Researcher: The target is a PEP-utilising enzyme mobile domain-containing protein: MSDSSAVADLAGTPGSLGRASGPARVVHGPDDFARVLPGDVLVCRFTEPAWTALFGVVAAVVTETGGVLSHAAIVAREYGIPAVLAVSGAMTTLRDGETVTVDGGAGRVAA

The starting antibody Fv, with heavy and light chains each numbered sequentially, is: VH: EVQLVQSGAEVKKPGASVKVSCKASGYTFTSSDIHWVRQAPGQGLEWIGYIEPGYGDPTYARKFQGRVTMTADTSTSTVYMELSSLRSEDTAVYYCARYALENFELKSYWGQGTLVTVSS VL: DVQVTQSPSSLSASVGDRVTITCRSSQSLSLSIIIKLISWYLHKPGKAPQLLIYEGSNRASGVPDRFSGSGSGTDFTLTISSLQPEDFATYYCQQTLDNRLTFGQGTKVEIK

Backbone model:
């Protein structure tokens, strides 16, 4: 079985199990927090404690750096949402607003 | 199966450098950090730092800034930790470690350890 | 820098005893009521360290039920409910708040 992907099929580190789809929301910092809507897939370089509230509304998380002990991975696991970490170039490859699918167990992100 | 295999024991003089390797197998090398931890005789565990092999940016404990360099070679799935300006208190067993999420649980994988002895 | 300090430095106990070890942090390791940024390890001479507890209270893969973690804020506890012969080891807490994963000084659990 294969679905052709027009844009991206990215690989990273499994950070939190599960599978979810939603609009990619590329967030560079706190100035972008207001753009994050329920059901979005958070796409960022990394997360910090100040970002924790976003995990309550997003469907999944994709980061460009970090591992299973990073803030993003830890918080995603506690909230029960999928996360893929260390996805090099995620913020430039995934277009803001496009639907992406995050498979946290496989460490894959497909657009 | 995941394995981390480290290079063998080293004996060094004060002021020299040592470079310990950690060859990873059984998983996608660029999908996990590798951490380095040491234990000197009679001492506790000490975290040295980590490197993200795919991204290449290490983070070092403050104590080791300026003396430690971590690198990764994706073609051989090997990370290296180099410690310079060695002193007798750097005598320790050095471990590399990887963490993975398996079946909703975290698991740690460790190299066998590399004894580095610094003596006159 | 986040500093963590363990207590006691060592203790003597018998098989079957309940053992508690505490870890105090210079900064809160609680991000929320449920999110705790602390891990616990077991280490025996000649062996690699073994992760026991992560994120405050979750047992790592293969870790027996007698090991539990609790606490919040700056104060955390590892409990071994009924000490077994294989549990004589040194135990370490480790903070995971700031991506620098500092260990405590260790608590040696010795046979009485």
């Amino acid at each position: 079985m294969s679905d052709s992907s027009a844009v991206a099929d990215l690989a990273g580190t499994p950070g939190s199990l599960g599978r979810a789809s939603g609009p990619a929301r590329v967030v560079h910092g706190p100035d972008d927090f207001a753009r994050v809507l329920p059901g979005d897939v958070l796409v960022c370089r990394f997360t910090e404690p100040a970002w924790t509230a976003l995990f309550g509304v997003v469907a999944a998380v994709v980061t460009e750096t970090g591992g299973v002990l990073s803030h993003a991975a830890i918080v995603a696991r506690e909230y029960g949402i999928p996360a893929v970490l260390a996805v090099s170039g995620a913020m430039t490859t995934l277009r803001d607003g496009e639907t992406v699918t995050v498979d946290g167990g496989a460490g894959r992100v497909a657009a | 199966e995941v394995q981390l295999v480290q290079s063998g024991a080293e004996v060094k003089k004060p002021g020299a450098s040592v470079k310990v390797s950690c060859k990873a197998s059984g998983y996608t090398f660029t999908s996990s950090d590798i951490h380095w931890v040491r234990q000197a005789p009679g001492q506790g565990l000490e975290w040295i730092g980590y490197i993200e092999p795919g991204y290449g940016d290490p983070t070092y404990a403050r104590k080791f800034q300026g003396r430690v360099t971590m690198t990764a070679d994706t073609s051989t799935s090997t990370v290296y930790m180099e410690l310079s300006s060695l002193r007798s208190e750097d005598t320790a067993v050095y471990y590399c470690a990887r963490y993975a999420l398996e079946n909703f649980e975290l698991k740690s994988y460790w190299g066998q350890g590399t004894l580095v002895t610094v003596s006159s | 820098d986040v500093q963590v300090t363990q207590s006691p430095s060592s203790l003597s106990a018998s098989v079957g005893d309940r053992v508690t070890i505490t870890c105090r942090s210079s900064q809160s390791l609680s991000l929320s009521i449920i999110i705790k940024l602390i891990s616990w390890y077991l280490h025996k001479p000649g062996k690699a360290p073994q992760l026991l507890i992560y994120e405050g209270s979750n047992r790592a893969s293969g870790v027996p039920d007698r090991f539990s973690g609790s606490g919040s804020g700056t104060d955390f506890t590892l409990t071994i409910s009924s000490l077994q012969p294989e549990d004589f080891a040194t135990y370490y807490c480790q903070q995971t708040l700031d991506n620098r994963l500092t260990f405590g000084q260790g608590t040696k659990v010795e046979i009485k």

Modeller: Every structure and binding outcome here comes from computation rather than experiment.

Researcher: Could light E55W strengthen binding over the starting design, our first incumbent?

Modeller: No, it is predicted to weaken binding greatly. Light E55 rests against target I74 and forms a salt bridge with R77, despite the like charge of target E78 nearby. Tryptophan yields no reliable pose, plausibly because it removes that charge pairing and adds bulk.

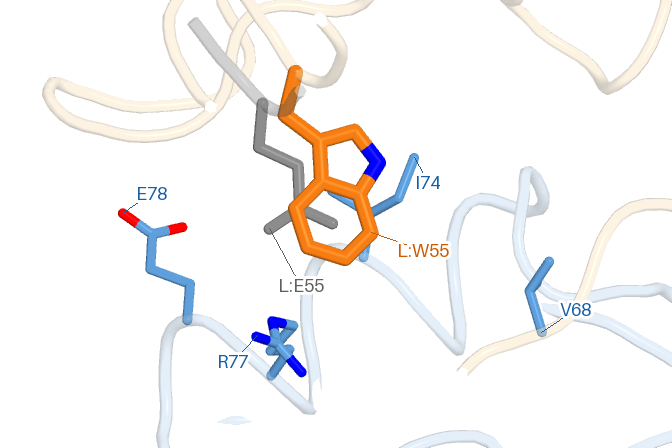
Light E55W with target V68, I74, R77 and E78, showing the old side chain in gray, the new one in orange and target residues in blue. Dashes in these pictures mark polar contacts in a single prediction; the discussion ignores those that don't recur across predictions.

Researcher: Does heavy D33A favour or disfavour binding?

Modeller: It strongly disfavours predicted binding. Heavy D33, in CDR-H1, only grazes target G66 and G67, and the alanine variant cannot be placed with confidence. Such faint contacts do not explain so large a loss.

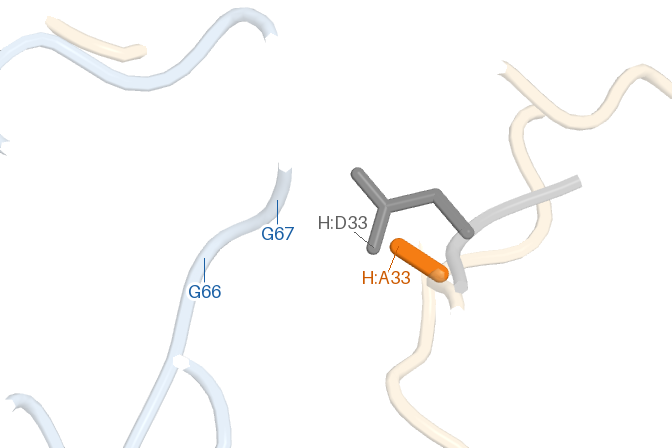
Heavy D33A with target G66 and G67.

Researcher: With heavy Y55F and Y99E together, is binding tighter or looser?

Modeller: Much looser, by prediction. Heavy Y55 lies against target T65 and heavy Y99 against target L69, and the variant has no dependable pose. One swap removes a hydroxyl, while the other would put a charge beside a hydrophobic leucine. This trial cannot separate their effects.

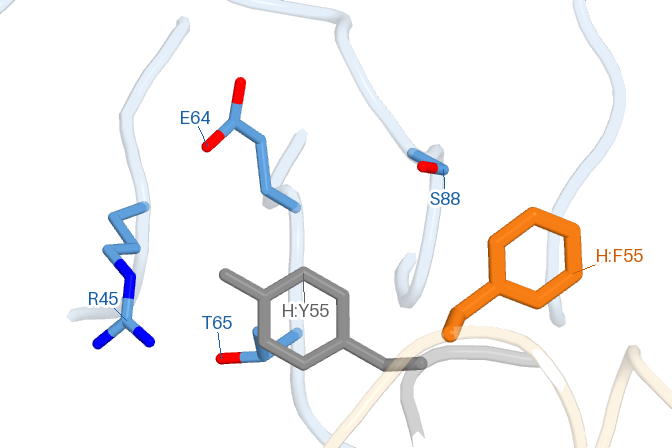
Heavy Y55F, laid onto the earlier design's pose, with target R45, E64, T65 and S88.

Researcher: Is it fair to say that heavy L101D outperforms the incumbent?

Modeller: No, it is predicted to underperform badly. Heavy L101, in CDR-H3, nestles against target S16, L17 and R77. Aspartate could in principle pair with that arginine, but no convincing pose emerges, suggesting that this spot needs leucine's nonpolar packing.

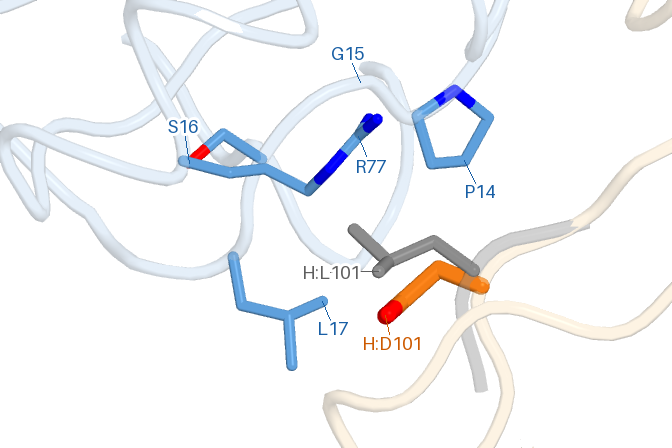
Heavy L101D, laid onto the earlier design's pose, with target P14, G15, S16, L17 and R77.

Researcher: Does heavy F104I represent an improvement?

Modeller: No, a predicted regression. Heavy F104 leans on target L17, and with isoleucine the pose becomes uncertain. Both side chains are hydrophobic, so the ring's reach or flat shape probably matters.

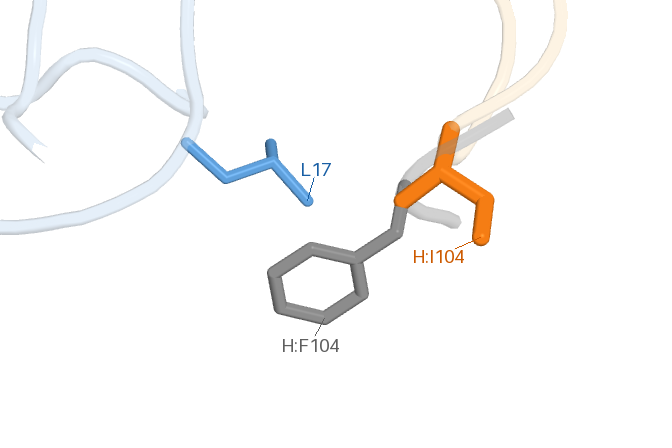
Heavy F104I with target L17.

Researcher: Could light D98W boost binding?

Modeller: Yes, it is predicted to, and the variant becomes the incumbent. Light D98, in CDR-L3, has no lasting contact, whereas tryptophan packs against target P49, H71, I74 and V75. Its broad ring seems to suit this largely nonpolar patch. Elsewhere, heavy L101 gains contact with target G15, heavy L106 with target L69, and light I35 with target R77.

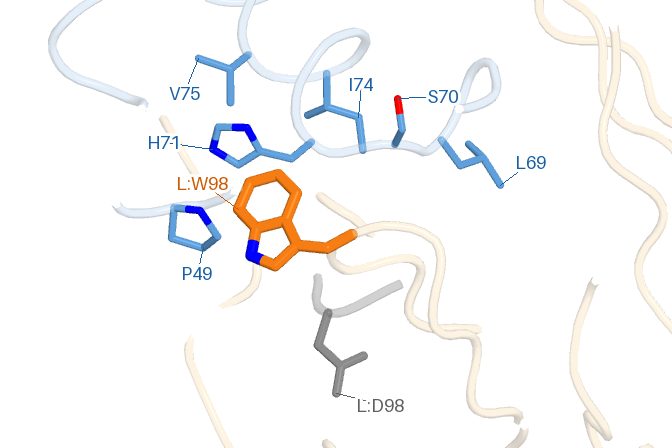
Light D98W, with the old binder laid onto the new pose, beside target P49, L69, S70, H71, I74 and V75.

Researcher: Comment on whether light I35Q favours binding.

Modeller: It heavily disfavours modelled binding. Light I35, in CDR-L1, touches target I74, R77 and E78, while glutamine keeps no stable contact. The pose shifts, bringing light K36, L97 and W98 against target E78, P49 and E48, respectively. However, light W98 leaves target H71 and I74, and light N99 loses its backbone hydrogen bond to target L69. Isoleucine may help seat the neighbouring loop as well as its own.

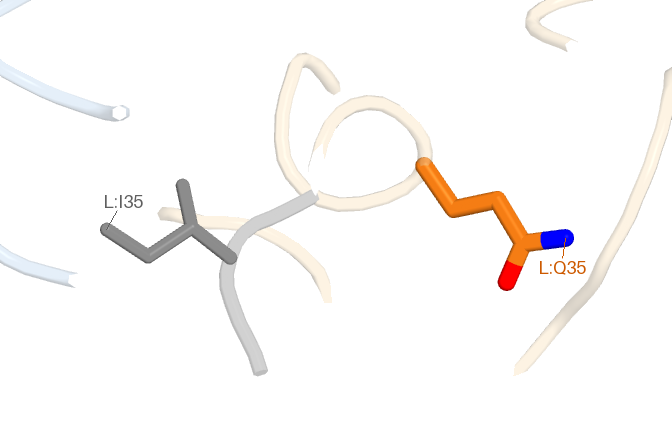
Light I35Q, with the old binder laid onto the new pose and no target residue near enough to draw.

Researcher: Do light S32K and N99L together make binding tighter or looser?

Modeller: Far looser, the prediction says. Light S32 touches and hydrogen-bonds to target E78, and light N99 rests on target L69 with a hydrogen bond between their backbones. The variant has no trustworthy pose, so there is no sign that lysine pairs with the glutamate, and neither swap can be blamed alone.

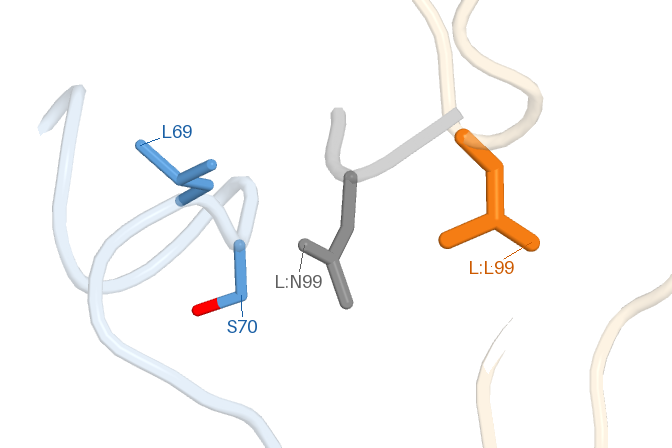
Light N99L, laid onto the earlier design's pose, with target L69 and S70.

Researcher: Does heavy D33H outperform the incumbent?

Modeller: No, its computed binding is far weaker. Aspartate just brushes target G67, whereas histidine packs against G66 and G67 and hydrogen-bonds to the G66 backbone. Light E55, N99 and L101 also gain contacts. Yet heavy Y55 loses target T65, light I35 loses target R77, and light W98 loses target H71. Since alanine also fares badly, aspartate may support the loop arrangement in a way these contacts do not reveal.

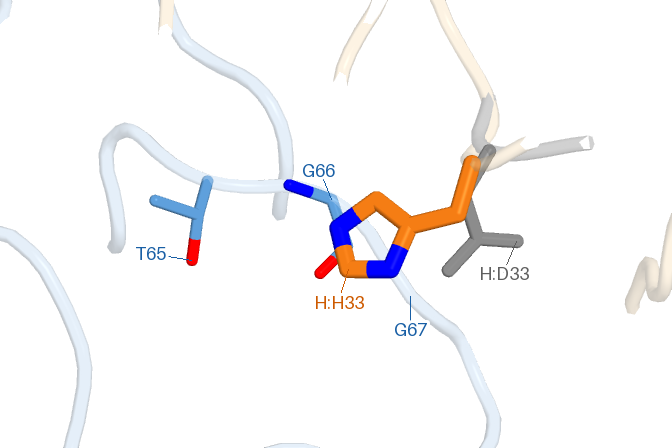
Heavy D33H with target T65, G66 and G67.

Researcher: Is light I34D with I35L an improvement?

Modeller: No, predicted binding declines. Light I34 hardly reaches target E78, and aspartate puts a like charge near it. At light 35, leucine keeps target I74 and E78 but trades R77 for V75, while light W98 loses target I74. Repulsion and altered packing could both contribute.

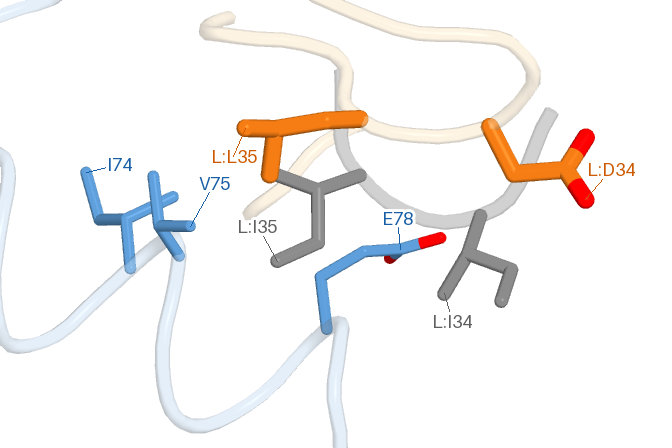
Light I34D and I35L, with the old binder laid onto the new pose, beside target I74, V75 and E78.

Researcher: Could light E55W combined with T96F strengthen binding?

Modeller: No, binding is expected to fall sharply. Tryptophan cannot keep light E55's salt bridge to target R77, and phenylalanine adds bulk where light T96 skims target L69 and I74. No credible pose results. Light E55W alone does similar harm to the starting design, so it may suffice here, leaving the effect of T96F unknown.

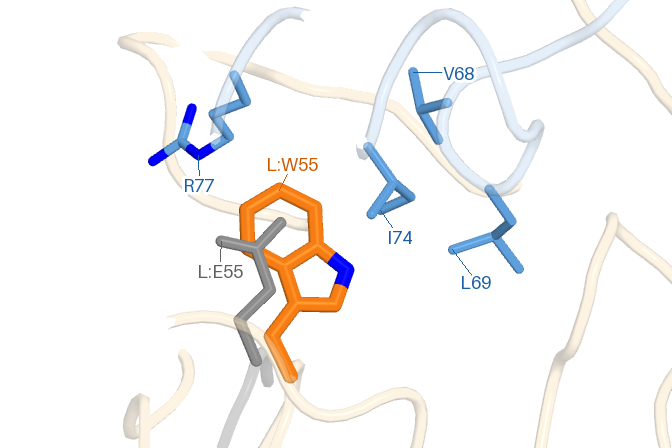
Light E55W with target V68, L69, I74 and R77.

Researcher: Does light S32R favour or disfavour binding?

Modeller: Neither: predicted binding is about level, and the incumbent stays. Serine's hydrogen bond and packing with target E78 disappear, arginine finds no steady partner, and heavy Y55 loses target S88. The serine contact therefore looks dispensable, and a nearby opposite charge does not guarantee a salt bridge.

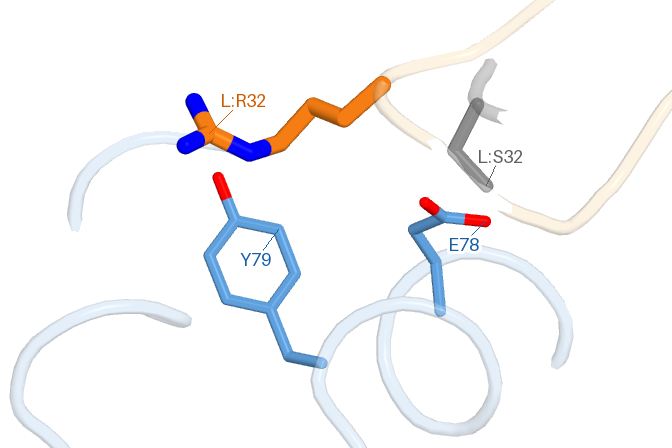
Light S32R with target E78 and Y79.

Researcher: Does the heavy A100P variant bind more tightly or more loosely?

Modeller: Much more loosely, as modelled. Heavy A100 makes only glancing contact with target V68, and proline leaves the pose unresolved. Proline restricts the backbone and removes its amide hydrogen, which could distort CDR-H3 between the contacting residues heavy Y99 and L101.

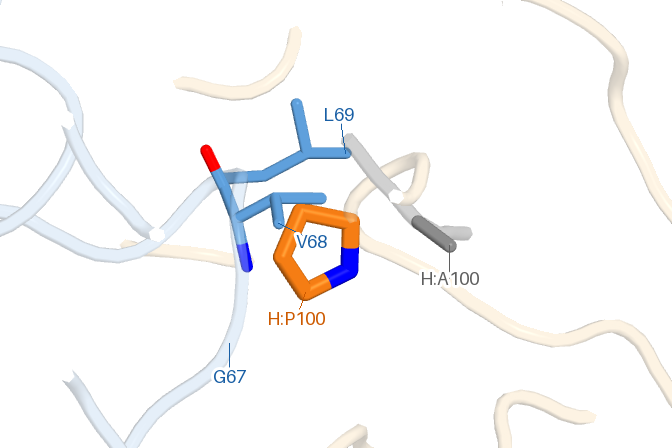
Heavy A100P, laid onto the earlier design's pose, with target G67, V68 and L69.

Researcher: Is it accurate to say that light I35F beats the incumbent?

Modeller: No, it is predicted to underperform. Phenylalanine retains isoleucine's contacts with target R77 and E78 but loses I74. A larger hydrophobic side chain apparently fits this stretch less well.

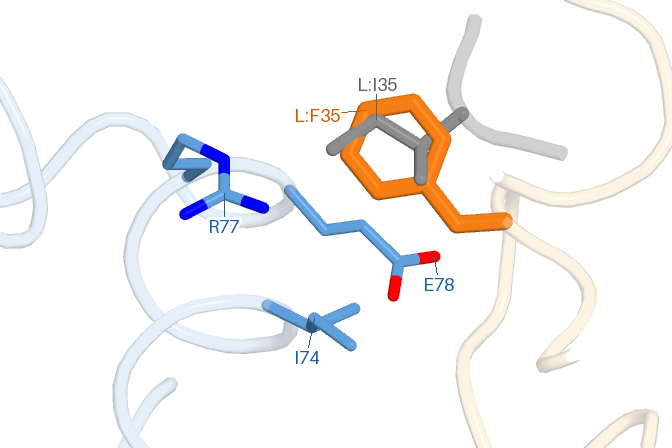
Light I35F with target I74, R77 and E78.

Researcher: Does light I35L on its own bring an improvement?

Modeller: No, a regression in computed binding. Leucine holds target I74 and E78 but loses R77. Light W98 also loses target I74, and heavy Y55 loses target S88. This swap thus hurts even without light I34D. With glutamine and phenylalanine also behind, the position seems to prefer both isoleucine's nonpolar character and its branching near the backbone.

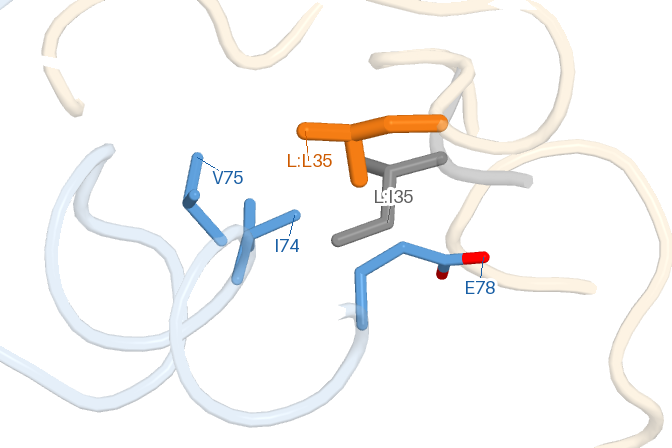
Light I35L, with the old binder laid onto the new pose, beside target I74, V75 and E78.

Researcher: Could heavy E52H with light L97N boost binding?

Modeller: Yes, predicted binding rises, and both swaps join light D98W in the incumbent. Heavy E52, in CDR-H2, touches target T65 and hydrogen-bonds to the G66 backbone. Histidine instead hydrogen-bonds to target T13 and packs against A86. The pose shifts, and heavy Y55 takes over the bond to target G66, gaining A86 while leaving E64 and S88. Light K36 gains target E78, and light I35 loses target R77.

Neither leucine nor asparagine at light 97 makes a persistent contact. The rearranged hydrogen bonds are a plausible explanation, but this trial isolates neither swap.

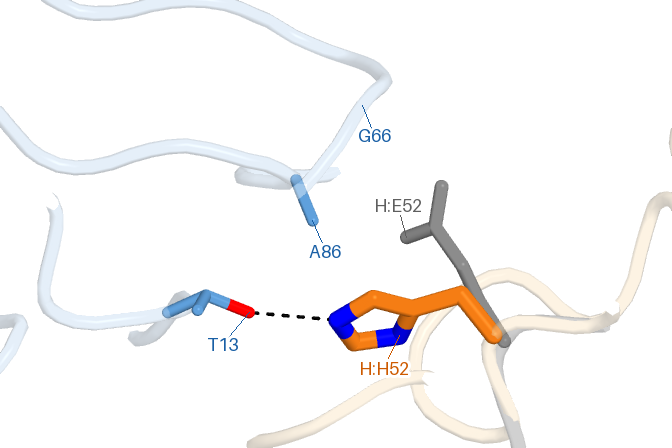
Heavy E52H, with the old binder laid onto the new pose, beside target T13, G66 and A86.

Researcher: Comment on whether light N99G favours binding.

Modeller: It favours predicted binding and is carried forward. In the incumbent, light N99 lies against target G66 and G67 and hydrogen-bonds to the L69 backbone, whereas glycine merely grazes target L69 and S70. The contacts do not explain the gain, though glycine may relieve crowding or backbone strain beside light W98.

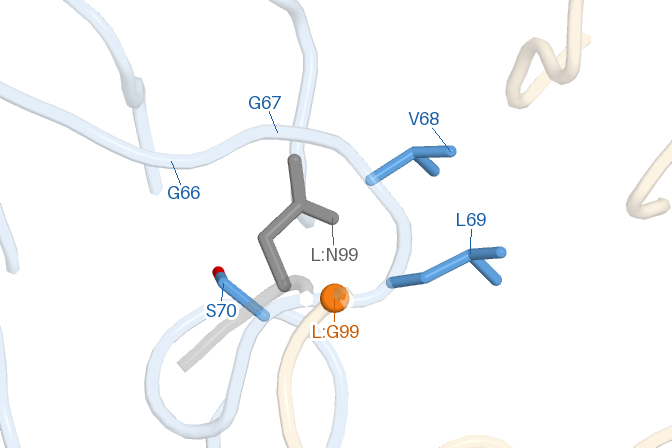
Light N99G with target G66, G67, V68, L69 and S70.

Researcher: Which design is best overall?

Modeller: The one carrying heavy E52H and light L97N, D98W and N99G. It is predicted to bind far better than the start, with a confidently modelled interface. Its sequence is: VH: EVQLVQSGAEVKKPGASVKVSCKASGYTFTSSDIHWVRQAPGQGLEWIGYIHPGYGDPTYARKFQGRVTMTADTSTSTVYMELSSLRSEDTAVYYCARYALENFELKSYWGQGTLVTVSS VL: DVQVTQSPSSLSASVGDRVTITCRSSQSLSLSIIIKLISWYLHKPGKAPQLLIYEGSNRASGVPDRFSGSGSGTDFTLTISSLQPEDFATYYCQQTNWGRLTFGQGTKVEIK

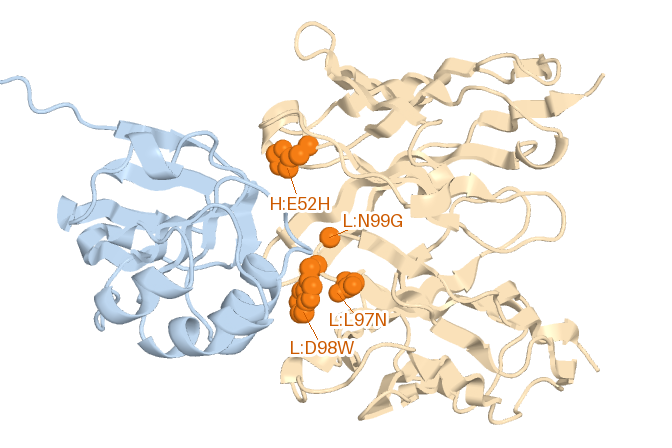
The whole final complex, with the target in pale blue, the binder in pale orange and side chains that differ from the start as orange spheres.

Researcher: What does this target want from a binder?

Modeller: The predictions favour nonpolar packing across the site. Heavy L101 covers target G15, S16, L17 and R77, and the ring of heavy F104 also meets target L17. Heavy Y99, heavy L106 and light L101 gather around target L69. Light L37 covers target I74, and a large aromatic at light 98 reaches target P49 and H71.

Among polar contacts, they favour an acid at light 55 facing target R77, with hydrogen bonds from heavy H52 and the heavy S31 backbone to target T13, and from heavy Y55 to the target G66 backbone. Heavy H52 is supported only together with light N97. They also prefer aspartate at heavy 33 and glycine at light 99, despite scant contact. Isoleucine is the best residue tried at light 35, although it is not among the final pose's main contacts.

They argue against an acid at heavy 101, proline at heavy 100, tryptophan in place of the salt bridge, and treating hydrophobic side chains as interchangeable. Extra local contacts can accompany weaker predicted binding, so each swap needs judging across the whole interface.